The binder, an antibody Fv, covered a mostly helical surface of a DUF2089 domain-containing protein from Lacticaseibacillus. There a short loop leads into a helix whose tyrosine, proline and leucine side chains lie among several arginines and an aspartate.

Target sequence: MTLNPILLLDEDDQEFVRQFVLSSGSLKKLSEKYSVSYPTIRLRLDRVIRKLKAAELDQKNKFQVSIMQMIIDDKFDLALAQEIIQKYKETTND

Starting design: VH: QVQLVQSGAEVKKPGSSVKVSCKASGYTFTNHLIEWVRQAPGQGLEWMGIIFPGDDYTDYNQRFKGRVTITADESTSTAYMELSSLRSEDTAVYYCARAIDYLDNTESLWGQGTLVTVSS VL: DIVMTQTPLSLSVTPGQPASISCRSSQSLPPVLGFNSLHWYLQKPGQSPQLLIYEVSNRASGVPDRFSGSGSGTDFTLKISRVEAEDVGVYYCMQSLLSPLTFGQGTKLEIK

Predicted starting complex, target first:
Amino acid sequence: MTLNPILLLDEDDQEFVRQFVLSSGSLKKLSEKYSVSYPTIRLRLDRVIRKLKAAELDQKNKFQVSIMQMIIDDKFDLALAQEIIQKYKETTND
Amino acid sequence: QVQLVQSGAEVKKPGSSVKVSCKASGYTFTNHLIEWVRQAPGQGLEWMGIIFPGDDYTDYNQRFKGRVTITADESTSTAYMELSSLRSEDTAVYYCARAIDYLDNTESLWGQGTLVTVSS
Amino acid sequence: DIVMTQTPLSLSVTPGQPASISCRSSQSLPPVLGFNSLHWYLQKPGQSPQLLIYEVSNRASGVPDRFSGSGSGTDFTLKISRVEAEDVGVYYCMQSLLSPLTFGQGTKLEIK
Repeated sequence: MTLNPILLLDEDDQEFVRQFVLSSGSLKKLSEKYSVSYPTIRLRLDRVIRKLKAAELDQKNKFQVSIMQMIIDDKFDLALAQEIIQKYKETTND
Repeated sequence: QVQLVQSGAEVKKPGSSVKVSCKASGYTFTNHLIEWVRQAPGQGLEWMGIIFPGDDYTDYNQRFKGRVTITADESTSTAYMELSSLRSEDTAVYYCARAIDYLDNTESLWGQGTLVTVSS
Repeated sequence: DIVMTQTPLSLSVTPGQPASISCRSSQSLPPVLGFNSLHWYLQKPGQSPQLLIYEVSNRASGVPDRFSGSGSGTDFTLKISRVEAEDVGVYYCMQSLLSPLTFGQGTKLEIK
């Protein structure tokens, strides 16, 4: 099963997301809280967004590889594995 | 083609105002900070302020606060910098620039510059 | 305001030789929220400035690997391992830790 991508962030990134939510999404409040320029806060947020997108893609690929390994290990036939992979894709594209 | 295109050179008298435009194309205007930087003839770079068009956030160098206003128009993807109460020392090339972010490539994107000459 | 001081202000280098530019800040620029707040720009003759190095040591897109940045605290350095004719221009450091963002006074690089 896929994990929430936020759980795949390191502790510092998770703390930033927590502070972002607690500030009601206000980067201005965060810049005041951390005593840094607004561009710095914006870049920090953008870095987290990029990591979240990468984590989502990586989980999708690992699931497909795991299912295909089960075919190699003779646990699934190919037709069943293809159906499982298709069902998974449908849940990630809704 | 990703670019920032600024309005043309201007000659102004002391005490007047100037408004320089910076039209963005080739990227999502509301996703990026726009900075304004000026350079007096033969001098270095001086940061004037920023705007984030997506949430109307602005910040100004205190040296200019009260004389500079930075705005953005989403419908035309254009940022503006207005400098009032012009003095001869405001003669400079004015640049707009898109700040780096990680949502797009880490490419440097600067306007071509707008020469503003203040003379009597 | 954080004052950024560059040395030297002018540098004349034989092609193929290394160059080094120093930038000192009036107060420390520690990493905050995982970000380094010191950047380098190059303004080639007759051109707009362009980003060269961001966050102390990361090369911007399209910047050759002969450019490198280092430093921490108040002391930062830009190095060019082998200067080429296209490297001519004025180099600026810039801090983004505190508003207003501030540039160094610039270092002019020329070819001997």

All structures, and every judgment of a substitution's effect on binding, came from computation rather than measurement. Binder residues carry H: for the heavy chain or L: for the light chain, target residues have no prefix, and numbering runs sequentially along each chain.

In round 1, H:Y57R ranked lower than the starting design. The tyrosine, in CDR-H2, had rested against K28 and Y38, whereas the arginine variant could not be placed reliably. Losing the ring against Y38 or bringing a positive charge near K28 may have been the cost. The starting design remained the running best.

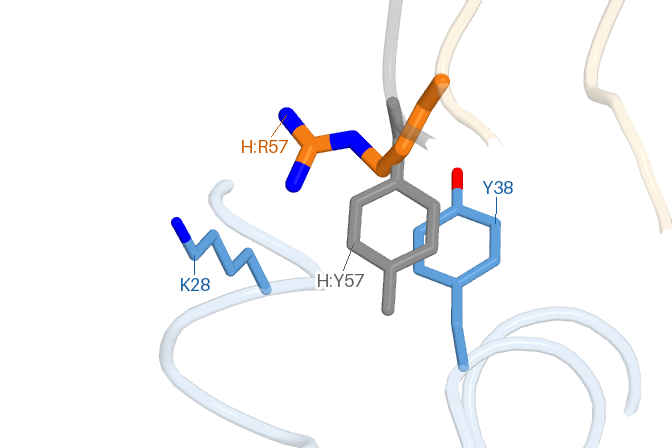
H:Y57R beside K28 and Y38, with the old side chain in gray, the new one in orange and target residues in blue. Each close-up shows one of several predicted models, with close polar atoms joined by dashes; only those that persist from model to model count as bonds in the text.

Round 2 tried H:I100L, which ranked about level with the running best. Both isomers only grazed L43 from CDR-H3, so moving the side-chain branch apparently mattered little. Like all substitutions that merely tied, it was not carried forward.

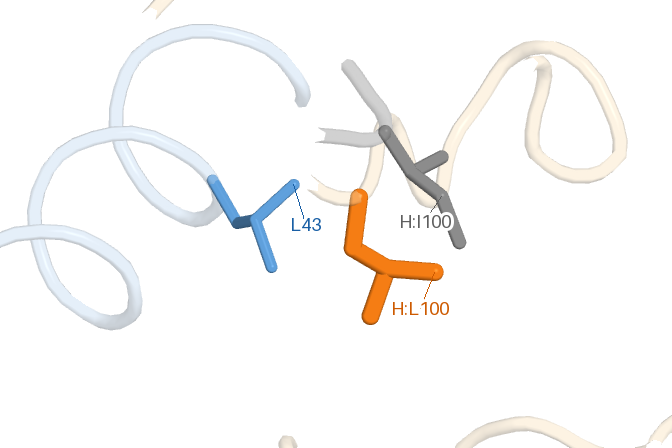
H:I100L and the target's L43.

L:G34E left the ranking essentially unchanged in round 3. The CDR-L1 glycine had a backbone hydrogen bond with R47. Glutamate formed a salt bridge with that arginine, but it also pressed against D12 and lay near D13, so attraction and repulsion may have cancelled.

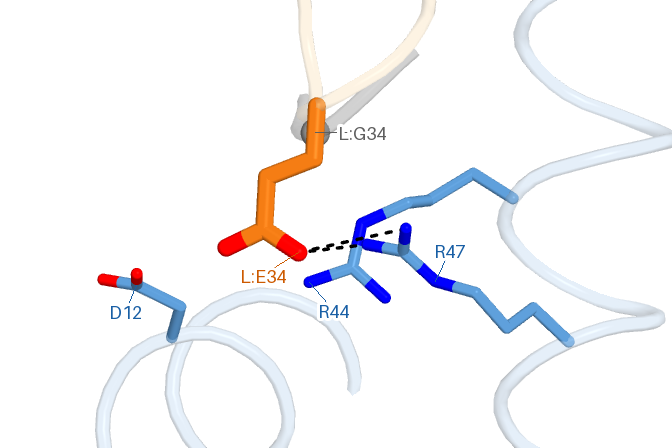
L:G34E among D12, R44 and R47.

The round 4 substitution, L:L98I, ranked much like the running best. This CDR-L3 leucine had only brushed the loop residues S35, V36 and S37. The variant gave no dependable structure, although a tie is plausible for so peripheral a position.

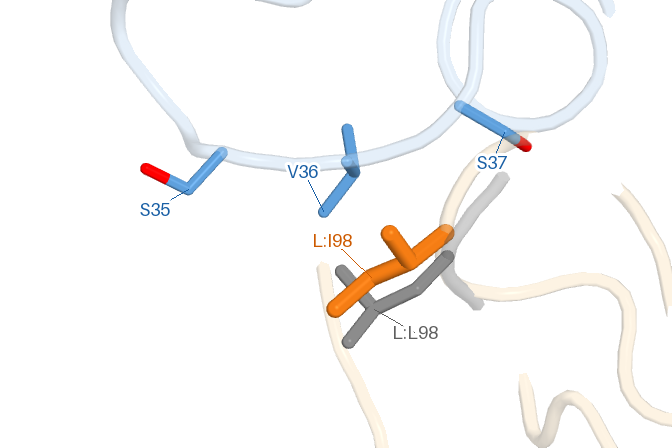
L:L98I next to S35, V36 and S37.

With L:S96R, round 5 produced a design that ranked neither higher nor lower. The CDR-L3 serine had made backbone hydrogen bonds with S37 and T40. The arginine variant's placement was uncertain, so the contacts could not explain why a much larger, charged residue was tolerated.

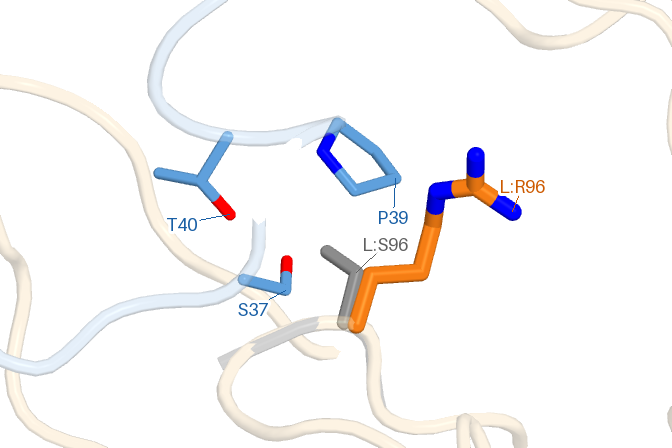
L:S96R with S37, P39 and T40.

In round 6, H:F52D ranked higher and became the running best. Phenylalanine in CDR-H2 had leaned on R42. Aspartate instead formed a salt bridge with it, and both touched and hydrogen-bonded to Y38. Nearby H:D55 lost its own salt bridge to R42, so the arginine in effect changed partners. The gain suggests that H:52 was a good place for a carboxylate, which could meet the arginine's charge and the tyrosine at once.

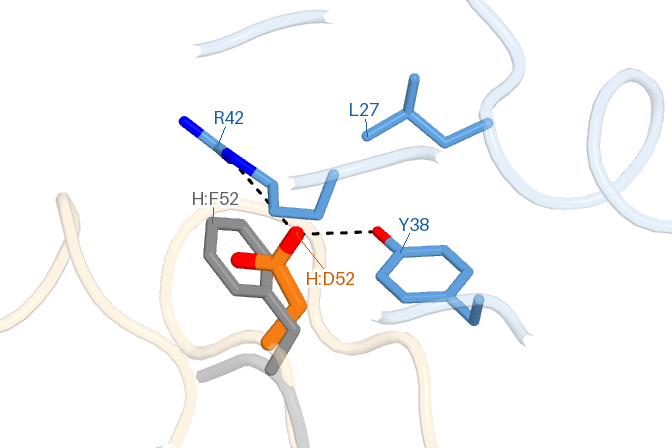
H:F52D with L27, Y38 and R42.

H:Y57W, made on that new background in round 7, ranked far lower and was dropped. The tyrosine had lain against K28 and Y38, and no trustworthy arrangement emerged with tryptophan. Since arginine had also ranked lower, the site probably suited tyrosine's particular size and shape, and an aromatic ring alone was not enough.

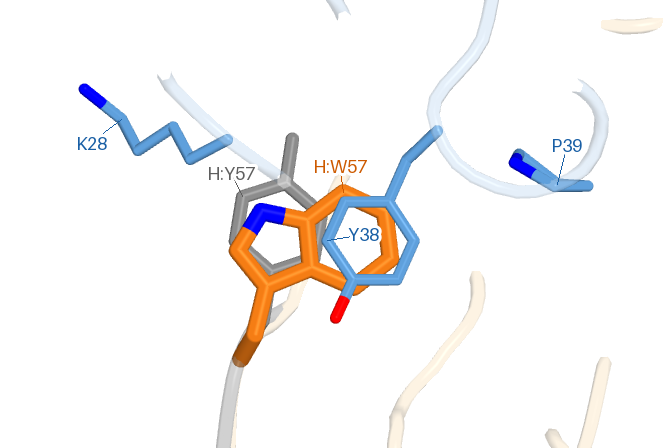
H:Y57W laid onto the earlier design's pose, near K28, Y38 and P39.

Round 8 brought L:L33W and no real change in rank. Leucine in CDR-L1 had contacted Y34 and R44, with backbone hydrogen bonds to R44 and R47. Tryptophan also reached V36, T40 and I41, but gave up the hydrogen bond to R44, which may have offset the wider coverage.

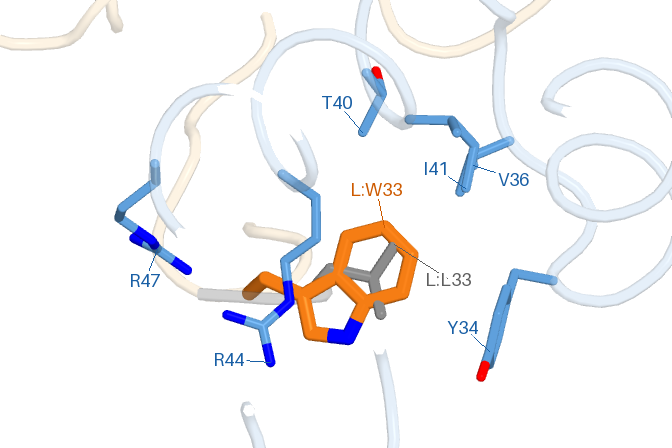
L:L33W among Y34, V36, T40, I41, R44 and R47.

L:F35I ranked far higher in round 9 and joined H:F52D in the running best. The CDR-L1 phenylalanine had sat against L43, R44 and R47, while isoleucine kept the first two and exchanged R47 for T40. Elsewhere, H:Y102 gained contact with R47, and L:L33 with F16. The smaller, branched side chain probably fitted this face of the helix better and let the surrounding residues settle against the target.

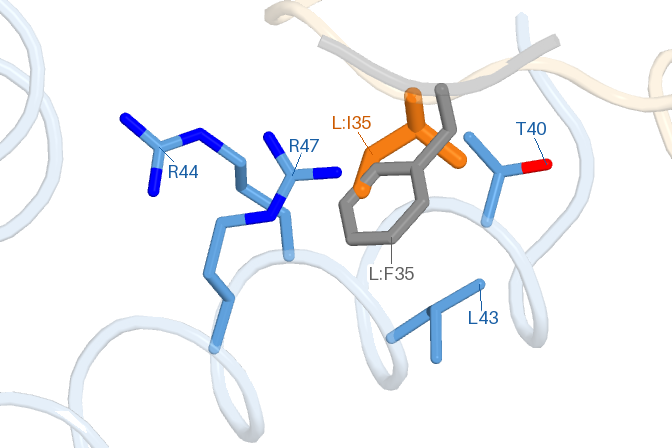
L:F35I facing T40, L43, R44 and R47.

In round 10, H:L103M tied with the running best. Leucine and methionine both lay against D46 and I49 from CDR-H3, so the more flexible hydrophobic chain seemed to do the same job.

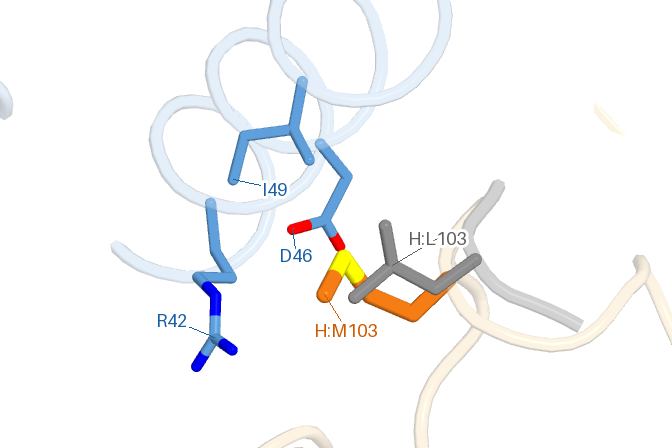
H:L103M near R42, D46 and I49.

The rank held steady when round 11 introduced H:Y102N. The CDR-H3 tyrosine had spanned L43, D46, R47 and R50. Asparagine reached only L43 and D46, while H:I50 picked up a contact with Y38. Either the ring's contacts with the two arginines contributed little, or the new contact made up for them.

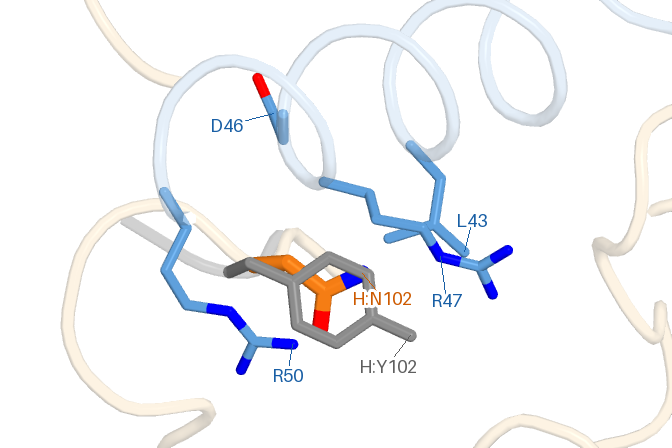
H:Y102N with L43, D46, R47 and R50.

Round 12 tested H:D101P, which ranked about the same as the running best. The CDR-H3 aspartate had touched D46, putting two negative charges close together. Proline removed that pairing but only skimmed L43 and D46, and H:Y102 lost touch with R47 and R50. Any relief from repulsion may have been balanced by a looser fit of the loop.

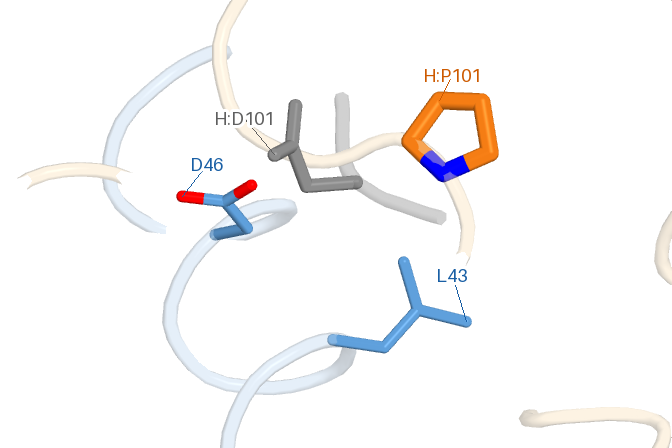
H:D101P beside L43 and D46.

H:N31E made no appreciable difference to the ranking in round 13. This CDR-H1 position had a backbone hydrogen bond with R42 both before and after, and the added charge found no salt bridge, which probably explains the tie.

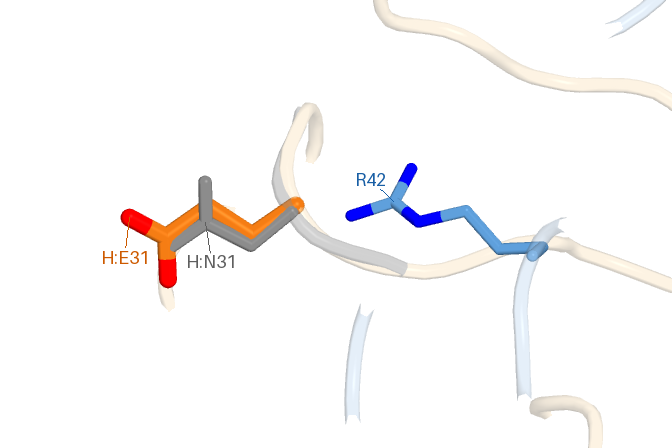
H:N31E and the target's R42.

In round 14, H:D101S ranked higher and was carried forward. Where aspartate had set a like charge against D46, serine formed a hydrogen bond with it. H:I100 also closed onto L43, and L:L101 onto P39. Proline had removed the same charge without a gain, so the benefit likely came from replacing it with a small hydrogen-bond donor that allowed close packing nearby.

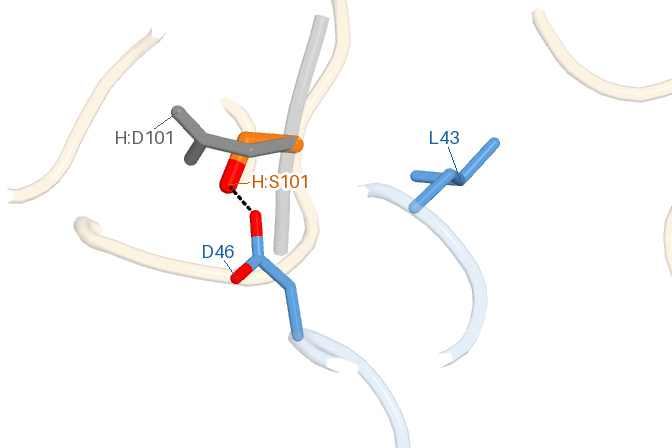
H:D101S beside L43 and D46.

L:S99T, in round 15, ranked on a par with the running best. Serine and threonine alike made only glancing contact with S37 from CDR-L3. The contact between L:L101 and P39 disappeared without evident cost, and the serine stayed.

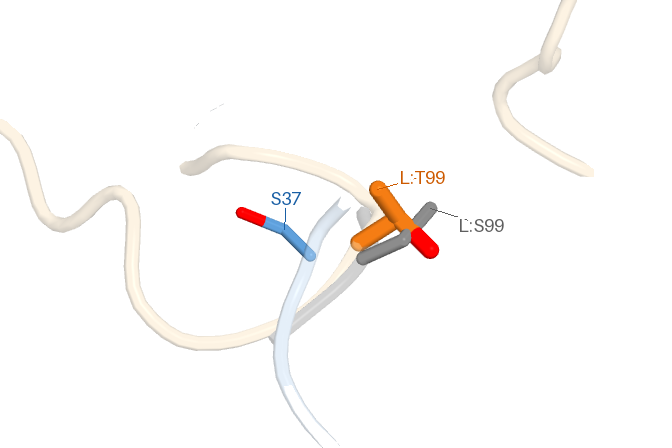
L:S99T and the target's S37.

The best design overall was H:F52D + L:F35I + H:D101S. It ranked far higher than the start, and its interface was predicted with confidence.

Final design: VH: QVQLVQSGAEVKKPGSSVKVSCKASGYTFTNHLIEWVRQAPGQGLEWMGIIDPGDDYTDYNQRFKGRVTITADESTSTAYMELSSLRSEDTAVYYCARAISYLDNTESLWGQGTLVTVSS VL: DIVMTQTPLSLSVTPGQPASISCRSSQSLPPVLGINSLHWYLQKPGQSPQLLIYEVSNRASGVPDRFSGSGSGTDFTLKISRVEAEDVGVYYCMQSLLSPLTFGQGTKLEIK

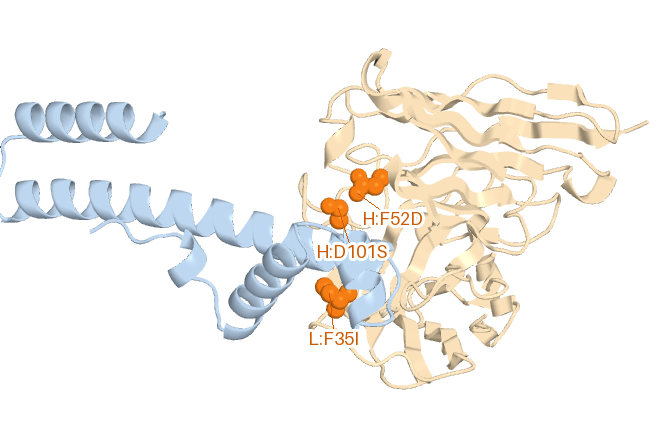
The whole final complex, with the target in pale blue, the binder in pale orange and the side chains that differ from the start as orange spheres.

Against this target, the predictions favored matching side chains to successive patches of the helix. The largest gain came from a compact, branched hydrophobic residue at L:35, set against T40, L43 and R44. They also favored a short acid at H:52 for R42 and Y38, a small neutral hydrogen-bond donor at H:101 for D46, and tyrosine at H:57 against K28 and Y38. Around these, H:L33, H:I50, H:I100 and H:L103 supplied nonpolar packing, while backbone hydrogen bonds tied CDR-L1 to R44 and R47 and CDR-L3 to S37 and T40.

The predictions argued against arginine and especially tryptophan at H:57, phenylalanine at H:52 or L:35, and aspartate at H:101 facing D46. Extra bulk at L:33, an acid at L:34 close to D12 and D13, and conservative swaps at lightly touching positions added nothing appreciable to predicted binding.